Antibody substitutions at the surface of a TrmB family regulator

The surface covered by this antibody Fv lies on a TrmB family transcriptional regulator from Eubacteriales. It spans the target's N-terminal segment, a largely hydrophobic loop, and neighbouring strands and helices that carry several basic side chains.

Target sequence: MKAQFITAEEVQDVLGVSRSKAYQIVQGMNRELKAQGFITISGKCPIAYFRKKFYGLEFDQNDRITPAPCSA

Starting antibody: VH: EVQLQQSGAELARPGASVKLSCKASGYTFDDFIMQWVKQRPGQGLEWIGAIDPDDGETRYIQNFKGKATLTADKSSSTAYMQLSSLASEDSAVYYCARTDYSNFLLALAYWGQGTSVTVSS VL: DIVMTQSPASLSMAIGEKVTIRCITSTDIKSDLNWYQQKPGEPPKLLISEASKLQPGVPSRFSSSGYGTDFVFTIENMLSEDVADYYCLQTYQGPLTFGGGTKLEIK

In silico complex, binder last:
């Protein structure tokens, strides 16, 4: 099944940001979608929208985001 | 597999109300927005509105505010649309459709079979 | 609301010919355009999303391109099973809006 959403935990892993920052990113994307006239689902963001915002991320065969190896 | 099973045809008089149903299966009902679309005989497709089944949040296109009321029952995995104050222009086929979030676009990928509503005097 | 102008409204084509349908939008929608096929008595079927992404199981003779406000949908080598109504849909901004449709018939 192709992935439908990205969670704050997945954002934290993929972007290497704090838990608090990952939640702010998801909330911010959902605010943008609501301003565009769409209904959003609390706590997660459409994965297609996340892909548009974060160019160059790798995805697996089910369109799930693969965390980049952490060097930090 | 995702399936949307809609209720049977409705015949109604002008001024009456009808309540259409859309029973979902093959996915977690609360996790996806349900959309509704109208198609008059020989005419194109017209978006009506959408509902979040989890909290009942709705959006409507202006023309359907006051005409359509969207609700959902999580325990039965069923979305509903009530059409009020029926008139001849409400005679149409009405579809429910589920939003797909896996594409780069918020596409209507899964559709019910449609419910025909006929308003006659 | 974003206005979708779809042309032609109807089209008669012979088997094997190329079908071209256009969708013009009133504002820039980037690539957030979808194409649907609807056969008589059936619900619409999603063929193409994000202007050019072919859905699984859709034959390769279907294609689409475009960006911004001008989009083109193409069927190479029309077959009798392609007789249907076709619609574009923008998903850039709510409320969602459809083009007026194109009725495709065999000549």
């Amino acid at each position: 099944m192709k992935a439908q959403f990205i969670t704050a935990e997945e954002v934290q892993d993929v972007l290497g940001v704090s838990r608090s920052k990952a939640y702010q990113i998801v909330q911010g994307m959902n605010r943008e979608l609501k301003a565009q006239g769409f209904i959003t689902i609390s706590g997660k963001c459409p994965i297609a929208y996340f892909r548009k915002k974060f160019y160059g991320l790798e995805f697996d065969q089910n369109d799930r985001i693969t965390p980049a190896p952490c060097s930090a | 597999e995702v399936q949307l099973q809609q209720s049977g045809a409705e015949l109604a008089r002008p001024g009456a109300s009808v309540k259409l149903s859309c029973k979902a299966s093959g996915y977690t009902f609360d996790d996806f927005i349900m959309q509704w679309v109208k198609q008059r005989p020989g005419q194109g497709l017209e978006w009506i509105g959408a509902i979040d089944p989890d909290d009942g949040e709705t959006r409507y296109i202006q023309n359907f505010k006051g005409k359509a009321t969207l609700t959902a029952d999580k325990s039965s995995s069923t979305a509903y649309m009530q059409l009020s104050s029926l008139a001849s222009e409400d005679s149409a086929v009405y579809y429910c459709a589920r939003t797909d979030y896996s594409n780069f676009l918020l596409a209507l990928a899964y559709w019910g079979q449609g419910t025909s509503v006929t308003v006659s005097s | 609301d974003i206005v979708m102008t779809q042309s032609p409204a109807s089209l008669s084509m012979a088997i094997g010919e190329k079908v071209t349908i256009r969708c013009i939008t009133s504002t820039d929608i980037k690539s957030d355009l979808n194409w649907y096929q609807q056969k008589p008595g059936e619900p619409p079927k999603l063929l193409i999303s994000e202007a050019s992404k072919l859905q699984p199981g859709v034959p390769s003779r279907f294609s689409s391109s475009g960006y911004g406000t001008d989009f083109v949908f193409t069927i190479e080598n029309m077959l009798s099973e392609d007789v249907a109504d076709y619609y574009c849909l923008q998903t850039y901004q709510g409320p969602l809006t459809f083009g007026g449709g194109t009725k495709l018939e065999i000549k």

Every structure here, and every gain, loss or lack of change, is estimated by computation rather than measured. Antibody residues are marked heavy or light and numbered sequentially along each chain. Each mutant is made from the running best and compared with it.

1. Q: The starting antibody has no reliable pose, so heavy Arg98 in CDR-H3 has no assignable partner. What does heavy Arg98Ile do? A: The mutant scores about level with the start and is set aside. Its pose is also unresolved, leaving no contacts to interpret.

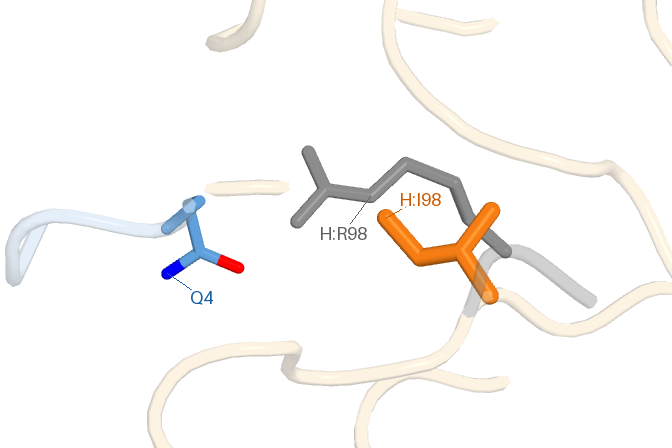
Heavy Arg98Ile beside target Gln4, with the old side chain gray, the new one orange and the target blue. Dashes in these pictures mark polar contacts in a single prediction; some don't hold up in repeat predictions, and the text doesn't count them.

2. Q: Heavy Asp52 in CDR-H2 likewise has no defined contacts. How does heavy Asp52Asn fare? A: It is predicted to improve binding and becomes the running best. A pose emerges in which heavy Asn52 hydrogen-bonds to the backbone of target Thr40. An amide can donate a hydrogen bond where a carboxylate cannot, which may suit this loop.

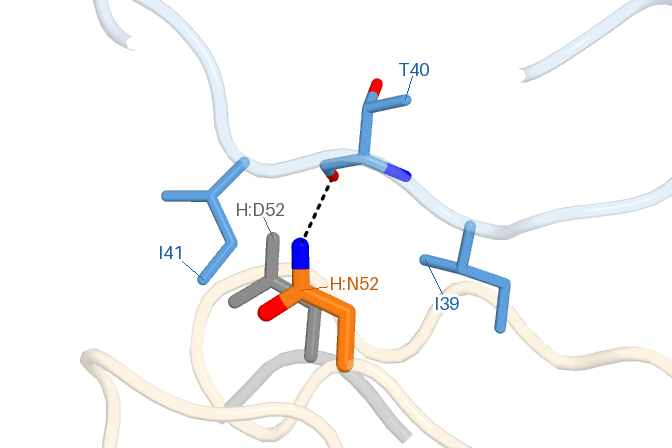
Heavy Asp52Asn with target Ile39, Thr40 and Ile41.

3. Q: In CDR-H3, heavy Thr99 grazes target Gln4, heavy Ser102 rests against target Lys2 and hydrogen-bonds to Gln4, and heavy Leu105 lies on target Pro46. What follows from heavy Thr99Gln/Ser102Tyr/Leu105Ala? A: The mutant scores below the running best and is dropped. The glutamine only brushes target Ile39, and the tyrosine and alanine only brush target Ala48. Heavy Tyr101 shifts from target Gln4 to Ala48, and heavy Arg59 from the backbone of target Gly37 to that of Lys34, suggesting a less favorable seating.

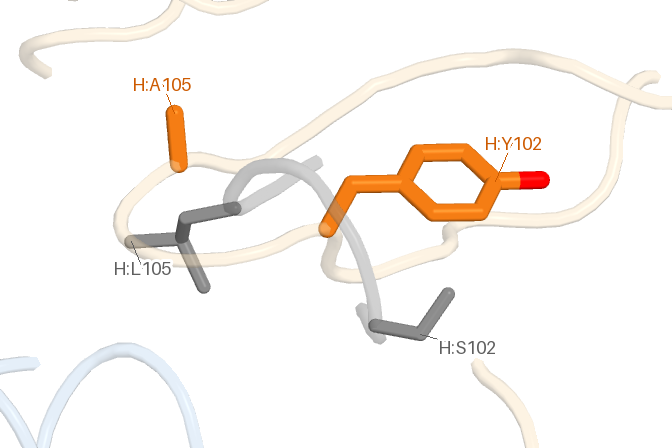
Heavy Ser102Tyr/Leu105Ala, with the old antibody laid onto the new pose.

4. Q: Heavy Asp31 in CDR-H1 forms a salt bridge with target Lys44, and heavy Arg98 skims target Gln4. Heavy Tyr101 in CDR-H3 nestles against target Gln4, Phe5 and Pro46, its backbone hydrogen-bonding to Gln4. What about heavy Asp31Glu/Arg98Lys/Tyr101Gly? A: Far inferior by the score, it is discarded. No dependable pose remains. Losing the aromatic ring is the likeliest cause, since the other substitutions are conservative, but it is not tested alone.

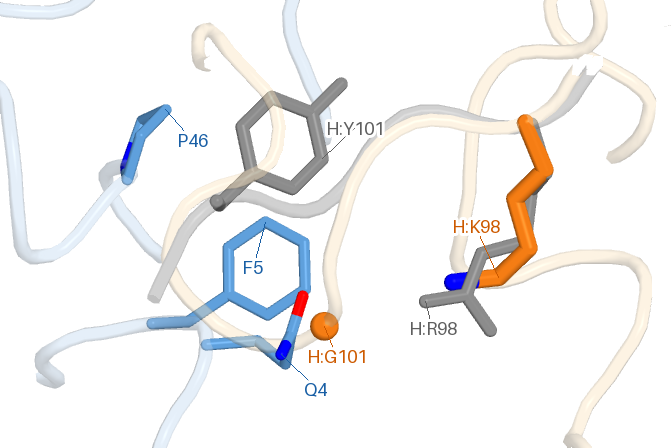
Heavy Arg98Lys/Tyr101Gly laid onto the earlier pose, with target Gln4, Phe5 and Pro46.

5. Q: Heavy Glu57 in CDR-H2 leans on target Ile39, while light Asp32 in CDR-L1 forms a salt bridge with target Lys52. How does heavy Glu57Phe/light Asp32Ala compare? A: It is predicted to impair binding severely and is not kept. The antibody can no longer be placed reliably. Removal of the salt bridge, the bulk of the new ring, or both could be responsible.

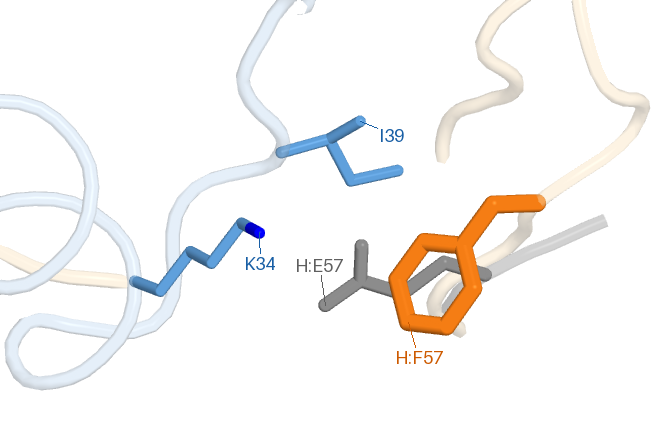
Heavy Glu57Phe with target Lys34 and Ile39.

6. Q: Heavy Asn103 in CDR-H3 makes glancing contact with target Lys2 and Ala48. What is the effect of heavy Asn103Ser? A: The score is essentially unchanged, and the running best stays. Serine lightly touches target Ala48 and Arg51, so neither side chain appears to contribute much.

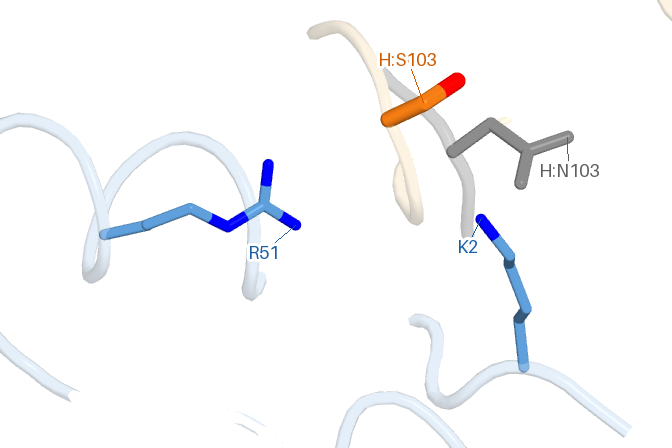
Heavy Asn103Ser with target Lys2 and Arg51.

7. Q: Heavy Phe32 in CDR-H1 sits against target Gln4 and Phe5. What happens with heavy Phe32Tyr? A: It roughly ties with the running best and is not adopted. Tyrosine keeps the same partners, suggesting that the ring does the work and the hydroxyl adds little.

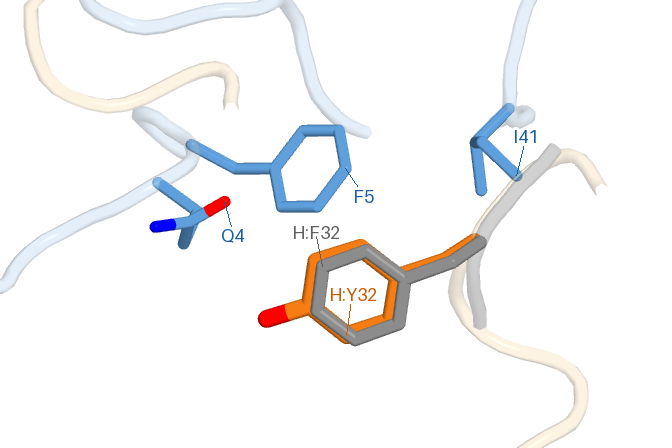
Heavy Phe32Tyr with target Gln4, Phe5 and Ile41.

8. Q: Heavy Asp31 pairs with target Lys44, heavy Asn103 grazes target Lys2 and Ala48, and neighbouring heavy Phe104 grazes target Ala48 and Lys52. Where does heavy Asp31Gly/Asn103Ser/Phe104Ala land? A: It scores above the running best and replaces it. Heavy Gly31 has only faint contact with target Phe5, Ile41 and Lys44, as do the serine and alanine with target Ala48. These contacts do not explain the gain. Smaller residues may ease the fit, and the serine's earlier neutrality points toward the other substitutions or the combination.

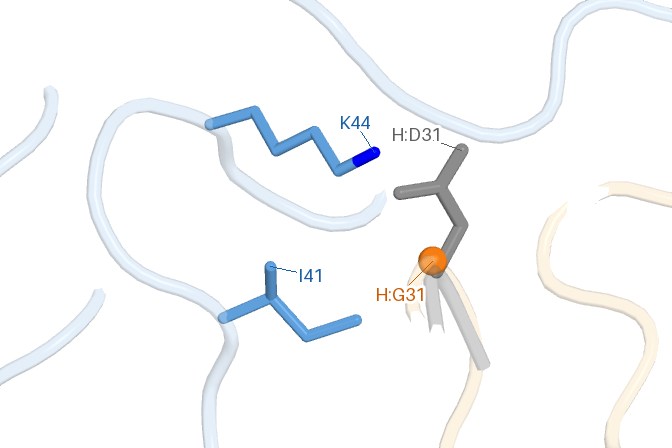
Heavy Asp31Gly with target Ile41 and Lys44.

9. Q: Heavy Gly31 skims target Phe5, Ile41 and Lys44, and light Leu96 in CDR-L3 just reaches target Phe38. What does heavy Gly31Glu/light Leu96Asp bring? A: The mutant scores far below the running best and is dropped. Glutamate restores a salt bridge to target Lys44, but the aspartate puts a charge at the edge of target Phe38, and heavy Leu105 loses its packing against that ring. Charge beside a hydrophobic patch is plausibly costly, though the larger residue at heavy 31 may also hurt.

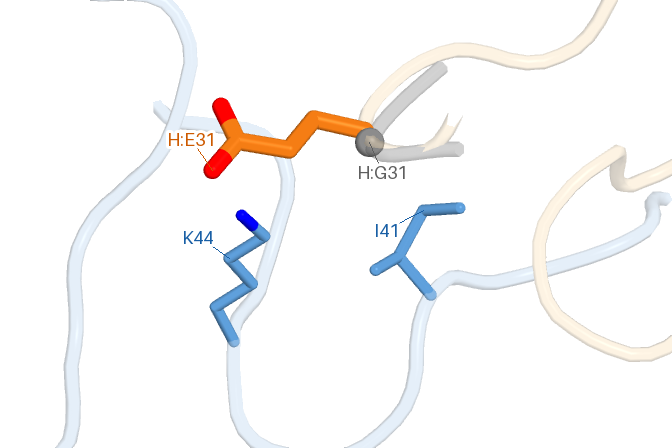
Heavy Gly31Glu with target Ile41 and Lys44.

10. Q: Light Glu50 in CDR-L2 makes a salt bridge with target Lys52. How does light Glu50Gln perform? A: Predicted binding stays about the same, so glutamate is retained. Glutamine finds no lasting partner. This bridge seems dispensable, perhaps because light Asp32 can also pair with that lysine.

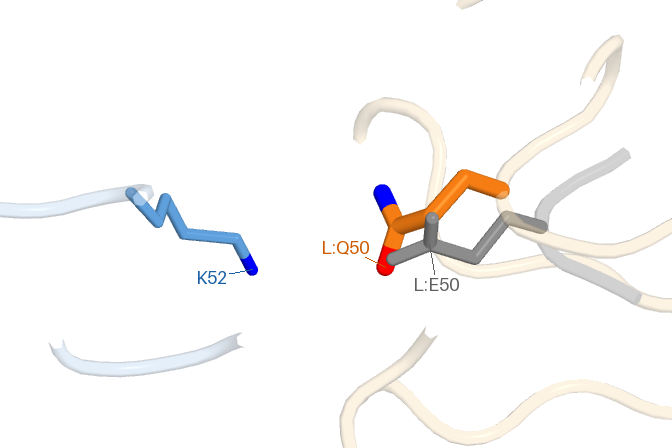
Light Glu50Gln with target Lys52.

11. Q: Heavy Ile51 in CDR-H2 brushes target Ile39, while heavy Leu105 fits against target Leu33, Phe38, Pro46 and Tyr49. What comes of heavy Ile51Lys/Leu105Ser? A: Superior by the score, it becomes the running best. The lysine still only brushes target Ile39, and the serine has no persistent contact. Heavy Leu106 leaves target Phe38, and the heavy Ser102 backbone loses a hydrogen bond to target Arg51. In exchange, the heavy Gly31 backbone bonds to target Lys44, heavy Asn52 regains a bond to target Thr40 that had lapsed, and heavy Arg59 settles against target Gly37. A reseating that favors CDR-H1 and CDR-H2 may outweigh the lost packing, but neither substitution can be credited alone.

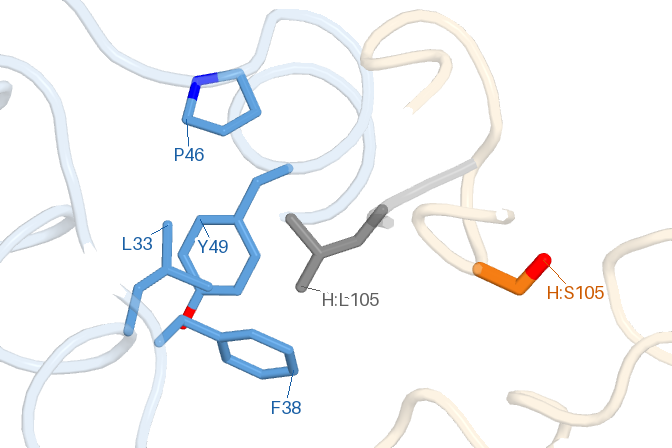
Heavy Leu105Ser with target Leu33, Phe38, Pro46 and Tyr49.

12. Q: Heavy Ser103 has slight contact with target Ala48. What does heavy Ser103Gly do? A: It is predicted to impair binding greatly, and serine stays. Glycine still grazes target Ala48, but the heavy Gly31 backbone loses its bond to target Lys44. Since asparagine and serine are both tolerated here, glycine may loosen CDR-H3 enough to disturb the wider interface.

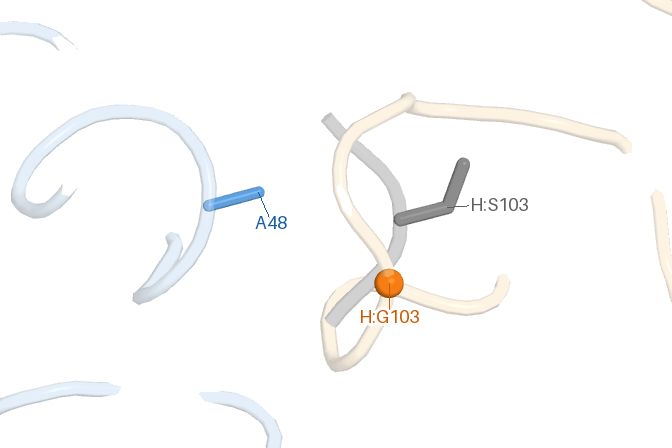
Heavy Ser103Gly with target Ala48.

13. Q: Heavy Tyr101 lies against target Gln4, Phe5 and Pro46, and its main chain hydrogen-bonds to Gln4 and the backbone of target Ala48. The heavy Ala104 backbone bonds to target Lys52. How does heavy Tyr101Phe/Ala104Phe fare? A: It scores far below the running best and is discarded. Its pose is uncertain. The tyrosine hydroxyl may matter, or phenylalanine at heavy 104, accommodated in earlier designs, may not fit the present arrangement.

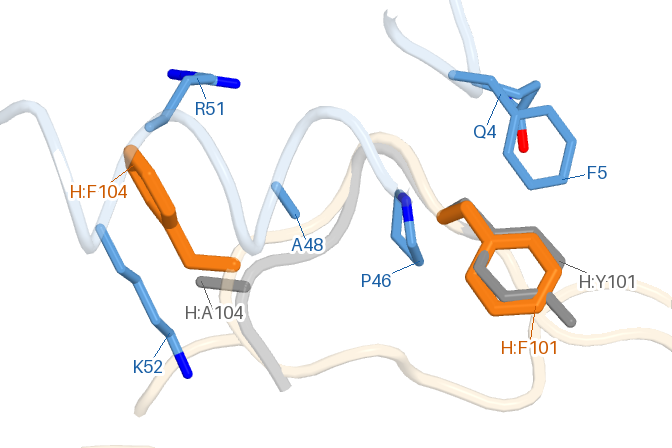
Heavy Tyr101Phe/Ala104Phe with target Gln4, Phe5, Pro46, Ala48, Arg51 and Lys52.

14. Q: Heavy Ile33 in CDR-H1 presses against target Ile39 and Ile41. What results from heavy Ile33Phe? A: The mutant is far inferior by the score, so isoleucine remains. No trustworthy pose is found. Both residues are hydrophobic, which suggests that the ring's size or shape is the problem.

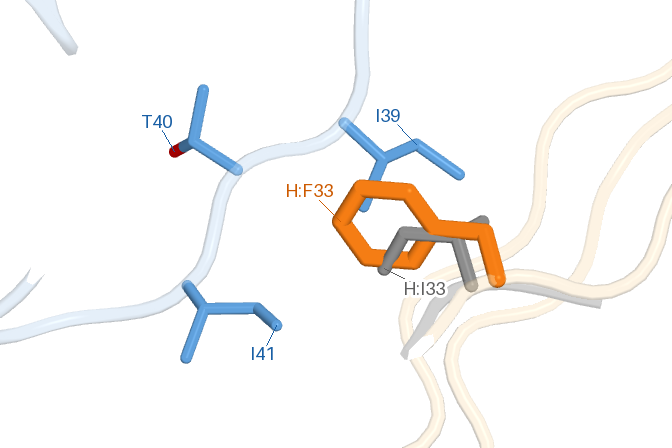
Heavy Ile33Phe with target Ile39, Thr40 and Ile41.

15. Q: Heavy Asn52 hydrogen-bonds to the target Thr40 backbone, heavy Asp100 in CDR-H3 bonds to target Gln4, and heavy Ser102 rests on target Lys2. What about heavy Asn52Arg/Asp100Gly/Ser102Asp? A: This combination is predicted to impair binding sharply and is not kept. It has no well-defined pose. Replacing the hydrogen-bonding side chains probably contributes, although the substitutions cannot be separated.

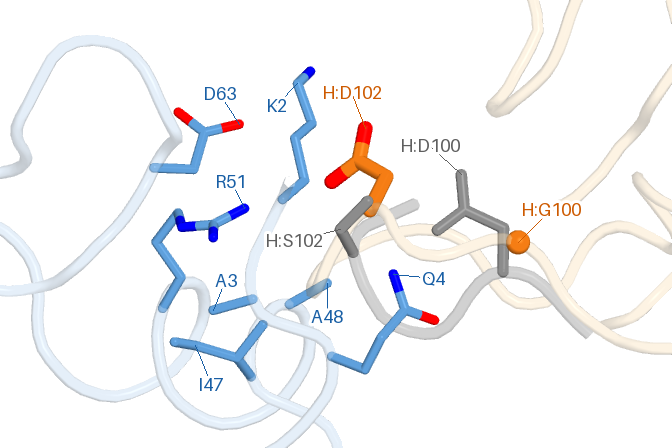
Heavy Asp100Gly/Ser102Asp laid onto the earlier pose, with target residues including Lys2, Gln4, Ala48 and Arg51.

The overall best is mutant 11, which carries heavy Asp31Gly/Ile51Lys/Asp52Asn/Asn103Ser/Phe104Ala/Leu105Ser and an unchanged light chain. It scores far above the start, and its interface is predicted with moderate confidence.

Final antibody: VH: EVQLQQSGAELARPGASVKLSCKASGYTFDGFIMQWVKQRPGQGLEWIGAKNPDDGETRYIQNFKGKATLTADKSSSTAYMQLSSLASEDSAVYYCARTDYSSASLALAYWGQGTSVTVSS VL: DIVMTQSPASLSMAIGEKVTIRCITSTDIKSDLNWYQQKPGEPPKLLISEASKLQPGVPSRFSSSGYGTDFVFTIENMLSEDVADYYCLQTYQGPLTFGGGTKLEIK

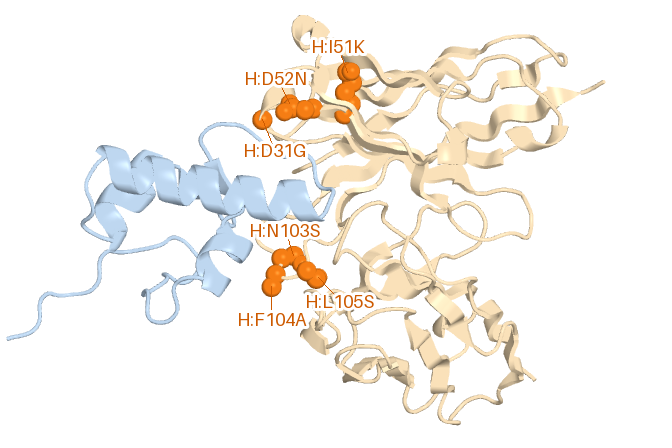
The final complex, with the target pale blue, the antibody pale orange and side chains that differ from the start as orange spheres.

For the target patch of Gln4, Phe5 and Pro46, the predictions favor tyrosine at heavy 101 and phenylalanine or tyrosine at heavy 32, with heavy Arg98 and Asp100 hydrogen-bonding to Gln4. Along the target loop from Gly37 to Ile41, they favor isoleucine at heavy 33 and a neutral amide at heavy 52, each supported by a single substitution. Heavy Glu57, heavy Arg59 and hydrophobic light Leu96 also cover this loop. Light Gln93 and Gly94 meet target Gln36, and acidic light Asp32 pairs with target Lys52.

Small residues at heavy 31, 104 and 105 are favored too, though only as parts of combined changes, with the backbones of the first two bonding to target lysines. The predictions argue most directly against phenylalanine at heavy 33 and glycine at heavy 103, and less certainly against an acid at light 96 or replacing heavy Tyr101 or light Asp32. Overall, they appear to favor close fit and backbone hydrogen bonds over additional bulk or salt bridges.